Designing a minibinder against archaeal transcription factor E

The target is transcription factor E, an archaeal protein that helps start transcription. The sequence used here may cover just one domain.

Target sequence: MAEELGLELNDVRRALFILYENDLATYRRVRDEDSGWLTYLWTFHYDNIPENLQEEMYRLLDALSEREEYERTHEFYLCEVCSLRFEFGEAMDFGFECPECGSPLDAMENDRLREAMSQRIGELREELNVDVTG

The site spans helices, strands and loops, where hydrophobic patches lie among charged side chains. A 79-residue minibinder meets it with two helices.

Starting binder: SKEEEAEEIAAAIAGKKRFREWLIKKIEENEKYLKLFEKFNLKEDAEYERSAIEDLKDHLENAEAELAKLEVEQEIVNN

A model of the two together, with the target as the first chain:
Amino acid sequence: MAEELGLELNDVRRALFILYENDLATYRRVRDEDSGWLTYLWTFHYDNIPENLQEEMYRLLDALSEREEYERTHEFYLCEVCSLRFEFGEAMDFGFECPECGSPLDAMENDRLREAMSQRIGELREELNVDVTG
Amino acid sequence: SKEEEAEEIAAAIAGKKRFREWLIKKIEENEKYLKLFEKFNLKEDAEYERSAIEDLKDHLENAEAELAKLEVEQEIVNN
């Protein structure tokens, strides 16, 4: 049926547009000399893929590193009823009671979360070859 | 007394406004990570962020509903 073929064409166009949005592909319009129809010619920039991906991976590394430092330098309090977590200053602003349910906020440790983040940060640095020379 | 009731309602409103702003901030932070995890096809991490965002949005809806109720009560007490 034409519907199934049309869905496949839409998926291809969607993928090409995603590549275009990420500077991995460009296109230009070309008129077919015989029919006069416009044709889209796609050019893929494979030589740009590592650099663009690497830049985004540095952004991910920066975000994870900021999050790990935040977790390391703050104390946290938990409402176990609502599963809401507050830093110390936020907990103090709420009087150490959950602003949703009123339950007392209990101090919590985040050692396992910090270890998991540190591991992922280390893995990402290895992929980016950061600190290999230092 | 009516004065005590007005003070309690005003304090509750202030607390809910702080909580609402806190929820909005947390949603924005989680959405930032979700975009990165989706871009790098980190499916388990992305699903965790989606679930957390959904829970926070449910809390935000509740906080907005409670704030609306408190604001009506404040108008009644003050008038």
């Amino acid at each position: 049926m034409a519907e199934e073929l049309g869905l496949e064409l839409n998926d291809v166009r969607r993928a090409l547009f995603i590549l275009y949005e990420n500077d991995l592909a460009t296109y230009r319009r070309v008129r077919d000399e015989d029919s006069g129809w416009l044709t889209y010619l796609w050019t893929f920039h494979y030589d740009n893929i590592p650099e663009n991906l690497q830049e985004e991976m540095y952004r991910l590394l920066d975000a994870l590193s900021e999050r790990e430092e935040y977790e390391r330098t703050h104390e946290f309090y938990l409402c176990e009823v609502c599963s809401l977590r507050f830093e110390f200053g936020e907990a103090m602003d709420f009087g150490f009671e959950c602003p949703e349910c009123g339950s007392p906020l209990d101090a919590m440790e985040n050692d396992r979360l910090r270890e998991a983040m540190s591991q992922r940060i280390g893995e990402l640095r290895e992929e980016l070859n950061v600190d290999v020379t230092g | 007394s009516k004065e005590e009731e007005a003070e309690e309602i005003a304090a509750a409103i202030a607390g809910k406004k702080r909580f609402r702003e806190w929820l909005i901030k947390k949603i924005e932070e989680n959405e930032k990570y979700l975009k990165l995890f989706e871009k790098f096809n980190l499916k388990e991490d992305a699903e965790y962020e989606r679930s957390a965002i959904e829970d926070l949005k449910d809390h935000l809806e509740n906080a907005e509903a409670e704030l609306a109720k408190l604001e009506v009560e404040q108008e009644i007490v003050n008038n």

All structures and binding effects here are predicted by computation, not measured in a laboratory. Each variant is built on the current lead, initially the starting binder, and compared with it. Edits always refer to the binder.

What do K26E and F40K do together? Lys26 forms a salt bridge with target Glu90, and Phe40 rests against target Glu56, Met57 and Leu60. The variant is expected to be a much weaker binder, and it has no reliable docked position. Setting an acid beside Glu90 and a charge on a hydrophobic patch could both be costly.

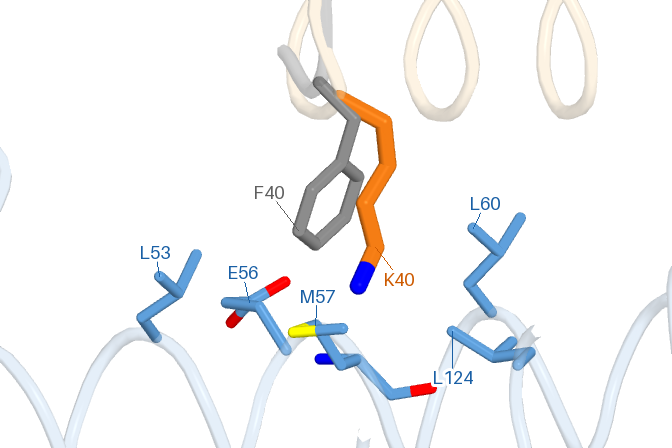
F40K, overlaid on the earlier pose near target Glu56, Met57 and Leu60, with the old side chain gray, the new one orange and target residues blue. The close-ups each come from a single predicted structure, whose polar contacts are dashed; the discussion ignores those that don't recur across predictions.

How does the binder respond to K16P, F19L, K25M and F40L? Lys16 hydrogen-bonds to the backbone of target Pro99, and Phe19 lies against target Leu84, Phe94, Pro99 and Glu100. Lys25 pairs with target Glu90, while Phe40 covers the target's Leu60 patch. Predicted affinity is lower, and the binder shifts. Leu40 still covers its patch, but Leu19 reaches only Pro99 and Glu100, and both lysine bonds disappear. Those losses probably add up.

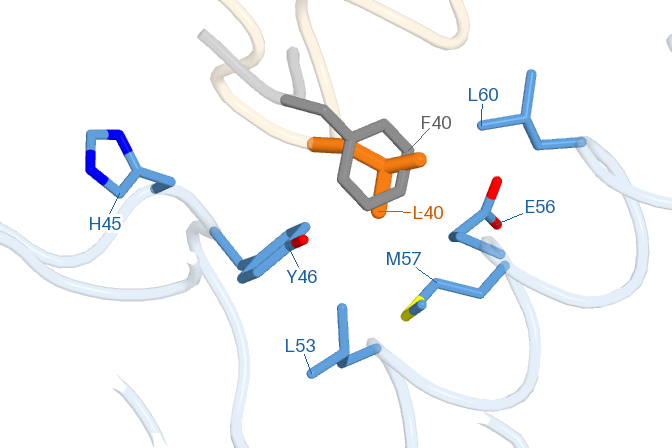
F40L beside target Leu53, Glu56, Met57 and Leu60.

What about E49D alone? Glu49, on the second helix, has no lasting contact with the target. The predicted effect is strongly negative, with no dependable pose. Aspartate keeps the charge on a shorter side chain, and the contacts do not explain the result.

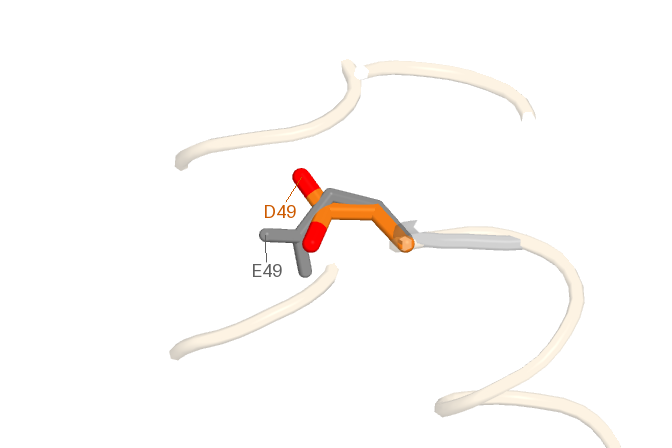
E49D, overlaid on the earlier pose, with no target residue near enough to draw.

What comes of K16L, W22V, Y33N and F40Y? Lys16 bonds to target Pro99, and Phe40 sits on the target's Leu60 patch. Trp22 lies across target Leu84, Arg85 and Phe86 and hydrogen-bonds to target Glu90. Tyr33 leans on target Ala63 and Arg67, bonding to the Ala63 backbone. The modelled interaction gets far weaker, and no clear placement emerges. Shrinking two aromatic side chains plausibly removes too much packing, though no edit can be singled out.

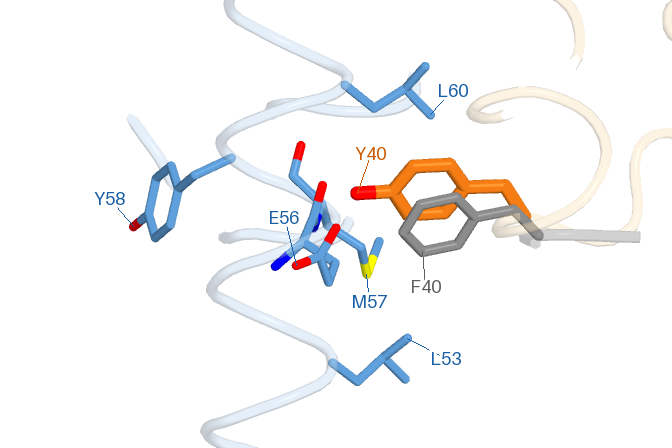
F40Y, overlaid on the earlier pose near target Glu56, Met57 and Leu60.

What happens with R18E and Y33D? Arg18 rests on target Phe94, and Tyr33 on target Ala63 and Arg67. Predicted affinity is much lower, and the binder's position becomes uncertain. Glu18 would sit near acidic target Asp93, and Asp33 lacks tyrosine's ring and reach, so either may contribute.

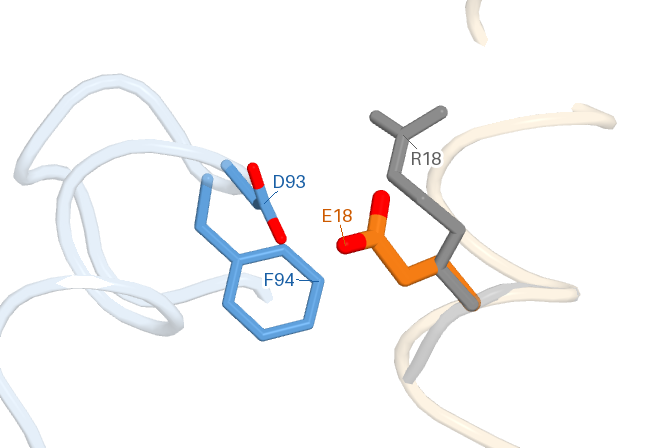
R18E, overlaid on the earlier pose near target Asp93 and Phe94.

How do Y33I and H59F fare? Tyr33 hydrogen-bonds to the backbone of target Ala63. His59 does the same with target Cys82, and also touches target Leu84 and Glu100. The predicted effect is negative. Phe59 keeps the packing but cannot form the bond, and Ile33 meets target Arg13 as the binder moves. Binder Lys25 and Lys39 lose their salt bridges, and Phe40 leaves target Leu60. The two backbone bonds may help hold the binder in register.

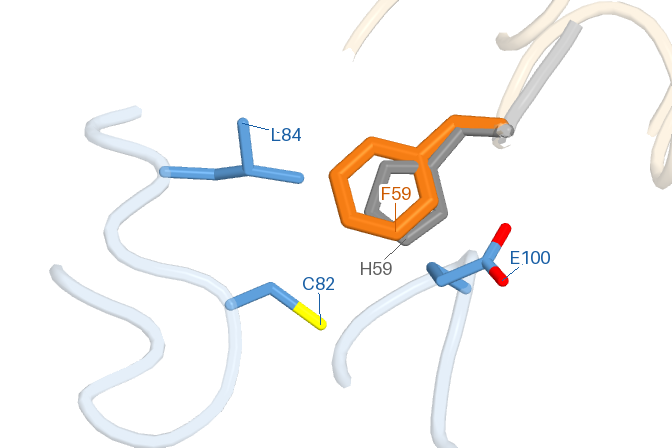
H59F beside target Cys82, Leu84 and Glu100, with the old binder overlaid on the new pose.

What follows from K25R and Y33L? Lys25 pairs with target Glu90, and Tyr33 holds target Ala63 and Arg67. This variant is expected to be a weaker binder. Arg25 preserves the salt bridge, but the pose moves and Leu33 lands on target Arg13. Binder Arg18 gains target Asp93, while Lys39 and Phe40 let go of target Glu56. With the charge at 25 conserved, losing the tyrosine seems the likelier cause.

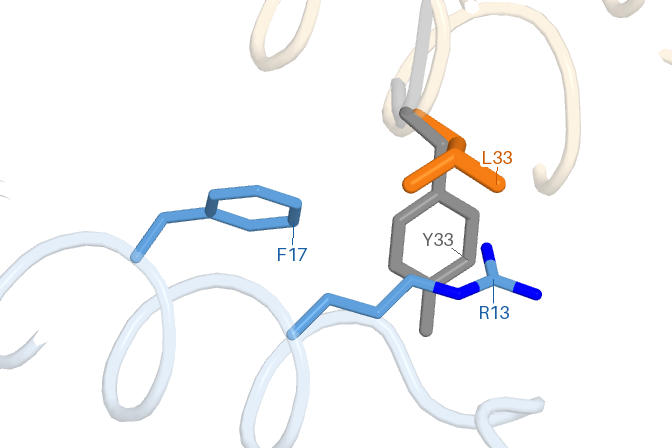
Y33L near target Arg13 and Phe17, with the old binder overlaid on the new pose.

And R18Y together with Y33I? Arg18 touches target Phe94, while Tyr33 bonds to target Ala63. The modelled interaction gets weaker. Tyr18 stays on Phe94, but the binder again slides toward target Arg13, and Lys25 and Lys39 lose their salt bridges. The same drift with different accompanying edits suggests that an aliphatic side chain at 33 cannot anchor the helix as tyrosine does.

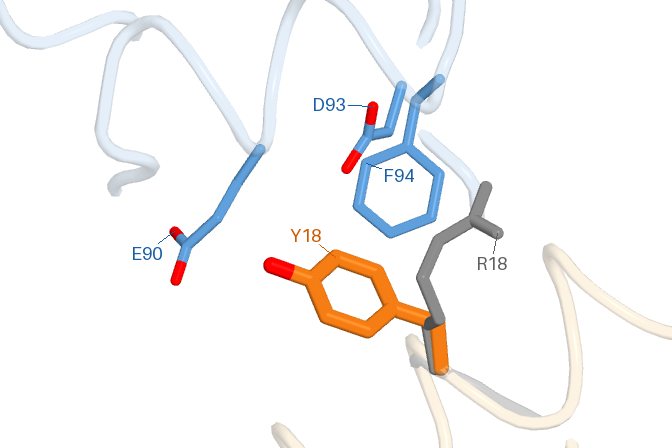
R18Y near target Glu90, Asp93 and Phe94, with the old binder overlaid on the new pose.

What is the effect of E8R and F37Y? Glu8 makes no regular target contact, and Phe37 lies on target Leu60. Predicted affinity is higher, so this variant becomes the current lead. Tyr37 packs against target Leu64 and hydrogen-bonds to target Arg67, while binder Leu42 picks up Leu60. Arg8 stays clear of the target. The tyrosine probably helps by offering a polar tip at the edge of a hydrophobic patch, although it is not tested alone.

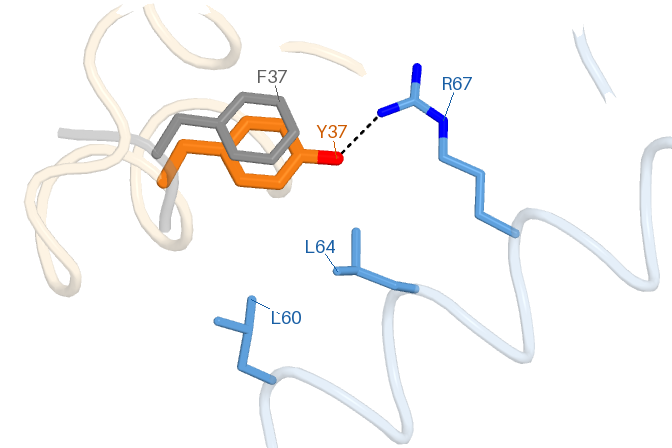
F37Y beside target Leu60, Leu64 and Arg67.

Where do K39R, L42I, D45M and L56F take the design? Lys39 and Asp45 form salt bridges with target Glu56 and Arg120, respectively. Leu42, in the loop, touches target Leu60, and binder Leu56 grazes target Leu84. The predicted effect is sharply negative. The binder shifts, bringing Ile42 and Met45 onto another surface around target Tyr27. Both bridges vanish, as do those to target Glu90, and the new hydrophobic contacts apparently cannot compensate.

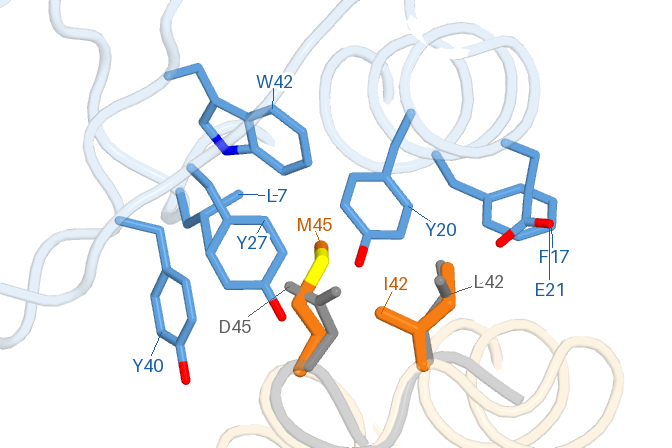
L42I and D45M near target Phe17, Tyr20, Tyr27, Tyr40 and Trp42, with the old binder overlaid on the new pose.

What if two charges are reversed, with R18E and E49R? Arg18 sits by target Phe94, and in the current lead Glu49 forms a salt bridge with target Arg67. The modelled interaction gets much weaker. Glu18 lies close to target Asp93 and Arg49 close to Arg67, which also loses its contacts with binder Tyr33 and Tyr37. Repulsion between like charges is the likely reason.

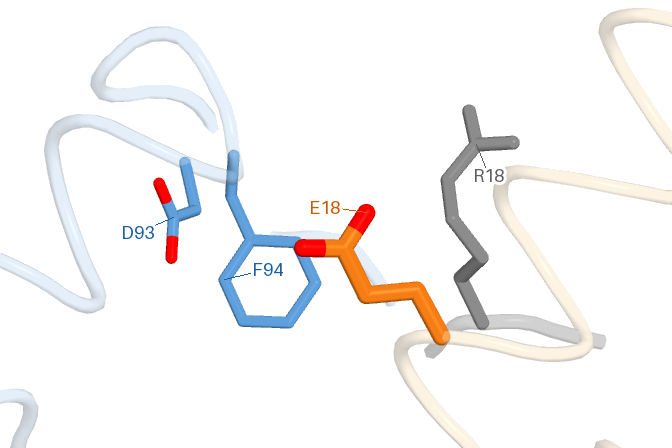
R18E beside target Asp93 and Phe94.

What does N30H do by itself? Asn30, on the first helix, has no persistent target contact. The variant is expected to be a stronger binder and takes over as the current lead. His30 only brushes target Arg67. The gain belongs to this edit, but such a light contact does little to explain it.

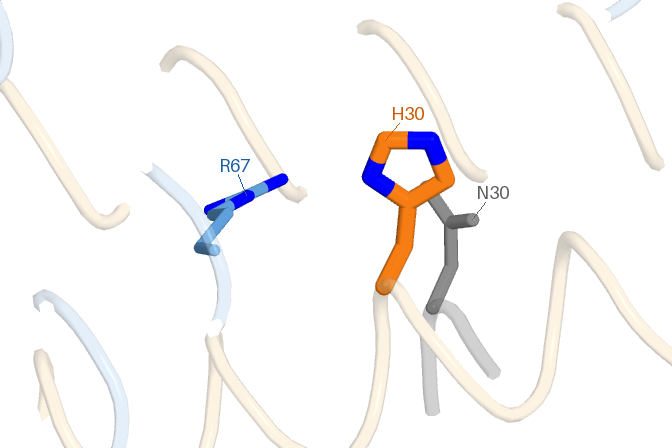
N30H near target Arg67.

How do Y37I and D45T play out? Tyr37 engages target Leu64 and Arg67, and Asp45 pairs with target Arg120. Predicted affinity is far lower. Ile37 hardly reaches target Leu60, Thr45 only skims Arg120, and binder Tyr33 loses its packing against target Ala63. Position 37 seems to need a ring's reach, and position 45 may need its charge.

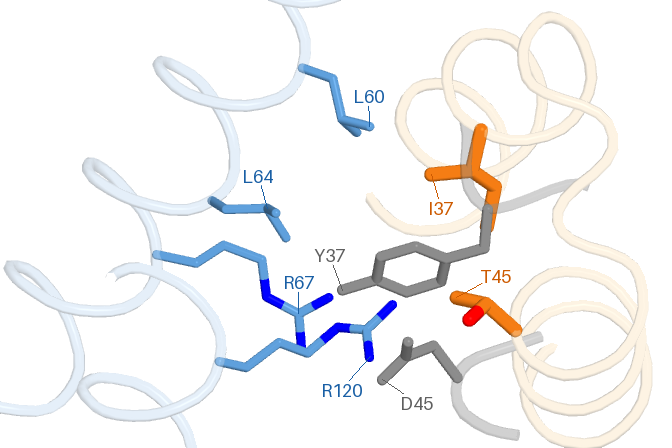
Y37I and D45T near target Leu60, Leu64, Arg67 and Arg120.

What about K39A, F40M, K43L and D45E? Lys39, Lys43 and Asp45 form salt bridges with target Glu56, Asp11 and Arg120, respectively, and Phe40 covers the target's Leu60 patch. The modelled interaction gets considerably weaker. Met40 and Glu45 keep their predecessors' contacts, but both lysine bridges are gone, along with the packing of binder Tyr33 on target Ala63. The lost charge pairs are plausible causes, though methionine may also fit less well than a ring.

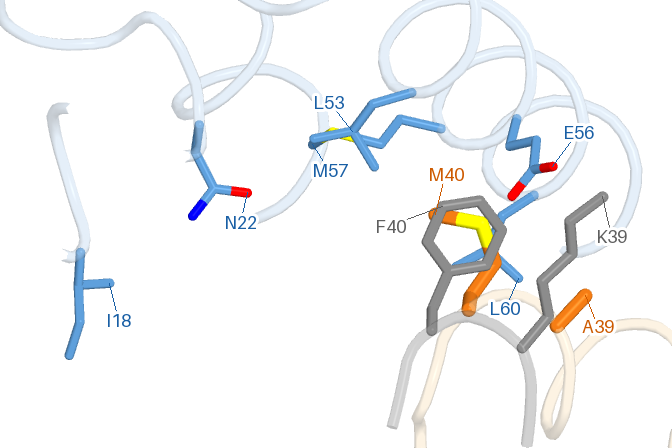
F40M and K39A near target Leu53, Glu56, Met57 and Leu60.

What results from W22L, E49D, E61K and K69R? Trp22 touches target Leu84, Phe86, Glu90 and Phe94, with a hydrogen bond to Glu90. Glu49 pairs with target Arg67, while Glu61 and Lys69 make no lasting target contact. The predicted effect is positive, and all these edits enter the current lead.

Leu22 keeps Phe86 and Glu90, Asp49 keeps the bridge, and Lys61 and Arg69 remain off the interface. Binder Lys25 loses Glu90, but Arg18 settles on Phe94, Phe19 gains Phe86, and Lys26 bonds to the backbone of target Arg85. The smaller leucine may let its neighbours seat better, though no edit is isolated. E49D alone was strongly unfavourable in the starting binder, so its effect appears to depend on context.

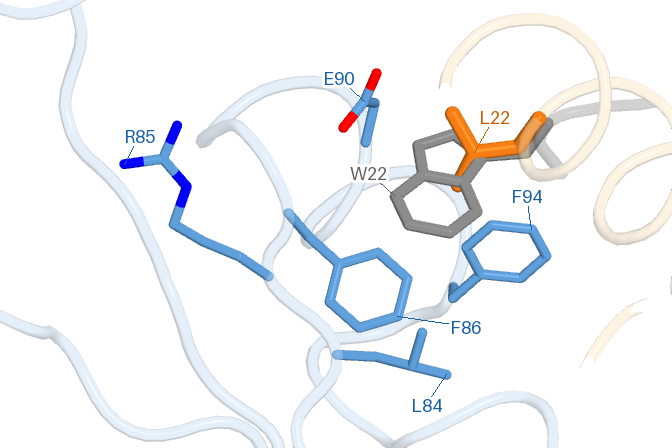
W22L beside target Leu84, Arg85, Phe86, Glu90 and Phe94.

How does the binder take K16S, L22Y, Y33S and F40I? Lys16 bonds to target Pro99, and Leu22 touches target Phe86 and Glu90. Tyr33 spans target Ala63, Leu64 and Arg67, and Phe40 spans target Glu56, Met57 and Leu60. This is expected to be a far weaker binder. Tyr22 retains the packing and bonds to the Arg85 backbone, but neither serine holds the target and Ile40 keeps only Leu60. The pose shifts and binder Asp49 loses its bridge, probably because several anchors go at once.

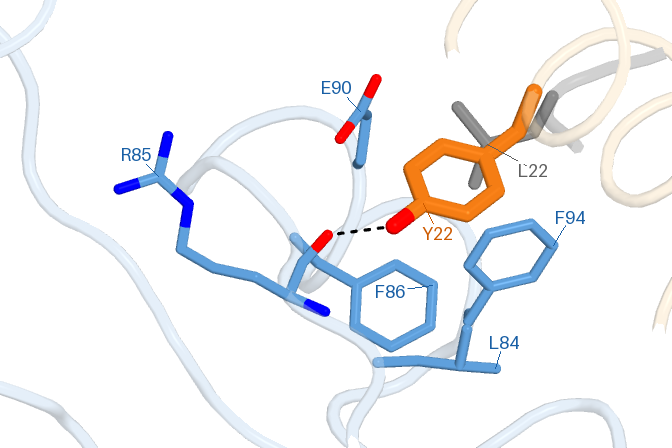
L22Y beside target Leu84, Arg85, Phe86, Glu90 and Phe94.

What do F19R, L22V, Y48L and D49W bring? Phe19 nestles among target Leu84, Phe86, Phe94, Pro99 and Glu100, with Leu22 alongside on Phe86. Tyr48 grazes target Arg67, and Asp49 pairs with it. Predicted affinity is much lower, with no trustworthy pose. Placing a charge in a largely hydrophobic pocket while removing a salt bridge could account for this.

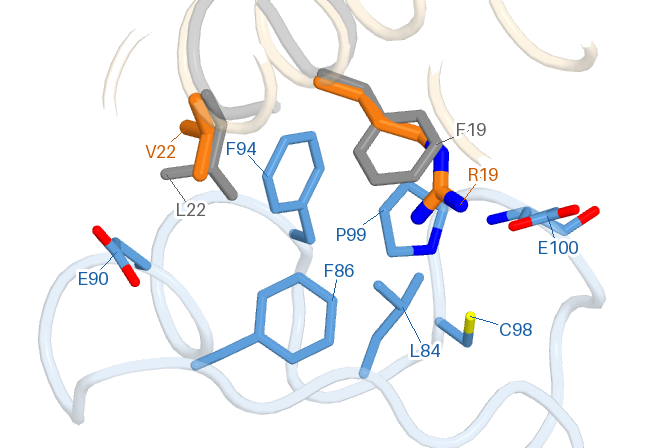
F19R and L22V, overlaid on the earlier pose near target Leu84, Phe86, Phe94 and Pro99.

What happens under K26S, L36F, F40H and L42T? Lys26 binds target Arg85 and Glu90, and Leu36 lightly touches target Leu60 and Ala63. Phe40 covers the Leu60 patch, and Leu42 rests on target Leu124. The predicted effect is heavily negative, and the binder finds no settled position. Serine cannot replace the salt bridge, and the more polar His40 and Thr42 probably suit their hydrophobic neighbours poorly.

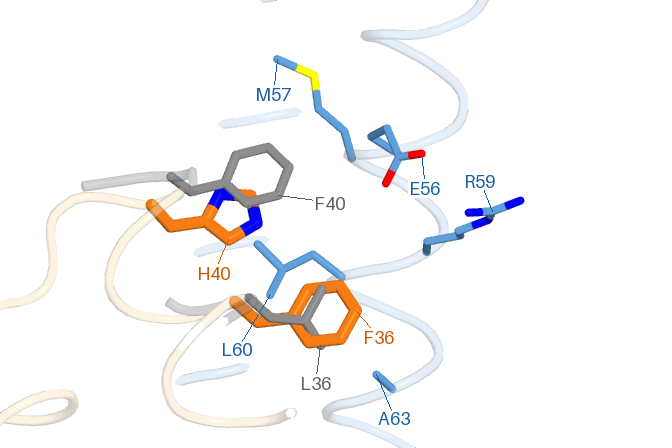
F40H and L36F, overlaid on the earlier pose near target Glu56, Met57, Leu60 and Ala63.

How do K16M and F19I compare with the current lead? Lys16 bonds to the backbone of target Pro99, and Phe19 fills the pocket between target Leu84, Phe86, Phe94, Pro99 and Glu100. The modelled interaction gets far weaker. Met16 loses the bond, Ile19 touches only Pro99, and binder Arg18 comes off Phe94. Like leucine earlier, isoleucine seems too small to span the pocket.

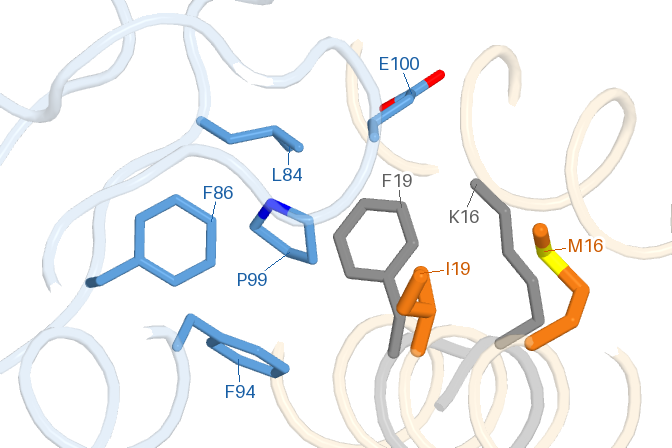
F19I and K16M near target Leu84, Phe86, Phe94, Pro99 and Glu100.

The best design overall carries E8R, W22L, N30H, F37Y, E49D, E61K and K69R. It is expected to be a much stronger binder than the starting sequence, and its interface is predicted with confidence.

Final binder: SKEEEAERIAAAIAGKKRFRELLIKKIEEHEKYLKLYEKFNLKEDAEYDRSAIEDLKDHLKNAEAELARLEVEQEIVNN

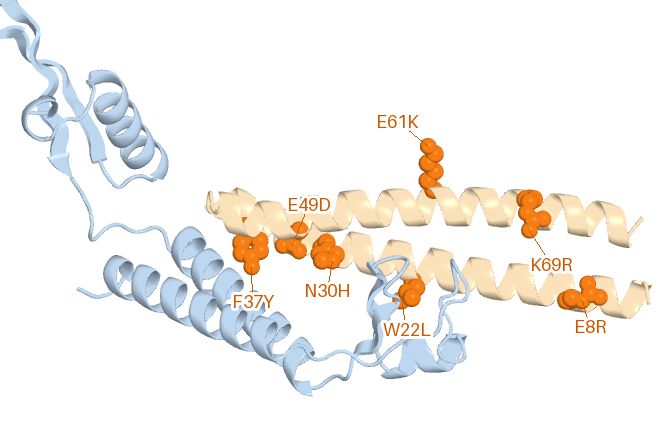
The whole final complex, with the target pale blue, the binder pale orange and side chains that differ from the start as orange spheres.

So what does this target want from a binder? The predictions favor aromatic side chains on two patches. On one, binder Phe19 fills the pocket around target Phe94 and Pro99, with Leu22 beside it on target Phe86. On the other, binder Tyr33, Tyr37 and Phe40 cover the target helix from Glu56 to Arg67, while Leu42 meets target Leu124. Histidine is favored over asparagine at binder position 30, for unclear reasons.

Around these patches, the predictions favor complementary charges: binder Lys26 and Lys39 for target Glu90 and Glu56, and binder Asp45 and Asp49 for target Arg120 and Arg67. They also favor hydrogen bonds to the target backbone from binder Lys16, Lys26, Tyr33 and His59, with His59 and Asn62 bonding to target Glu100 as well.

Most of this evidence comes from combined edits, so individual preferences are inferred. On that basis, the predictions argue against smaller or charged side chains at binder positions 19, 33 and 40, losing the ring at 37, an acid at 18 or 26, a base at 49, and trading salt bridges for hydrophobic bulk.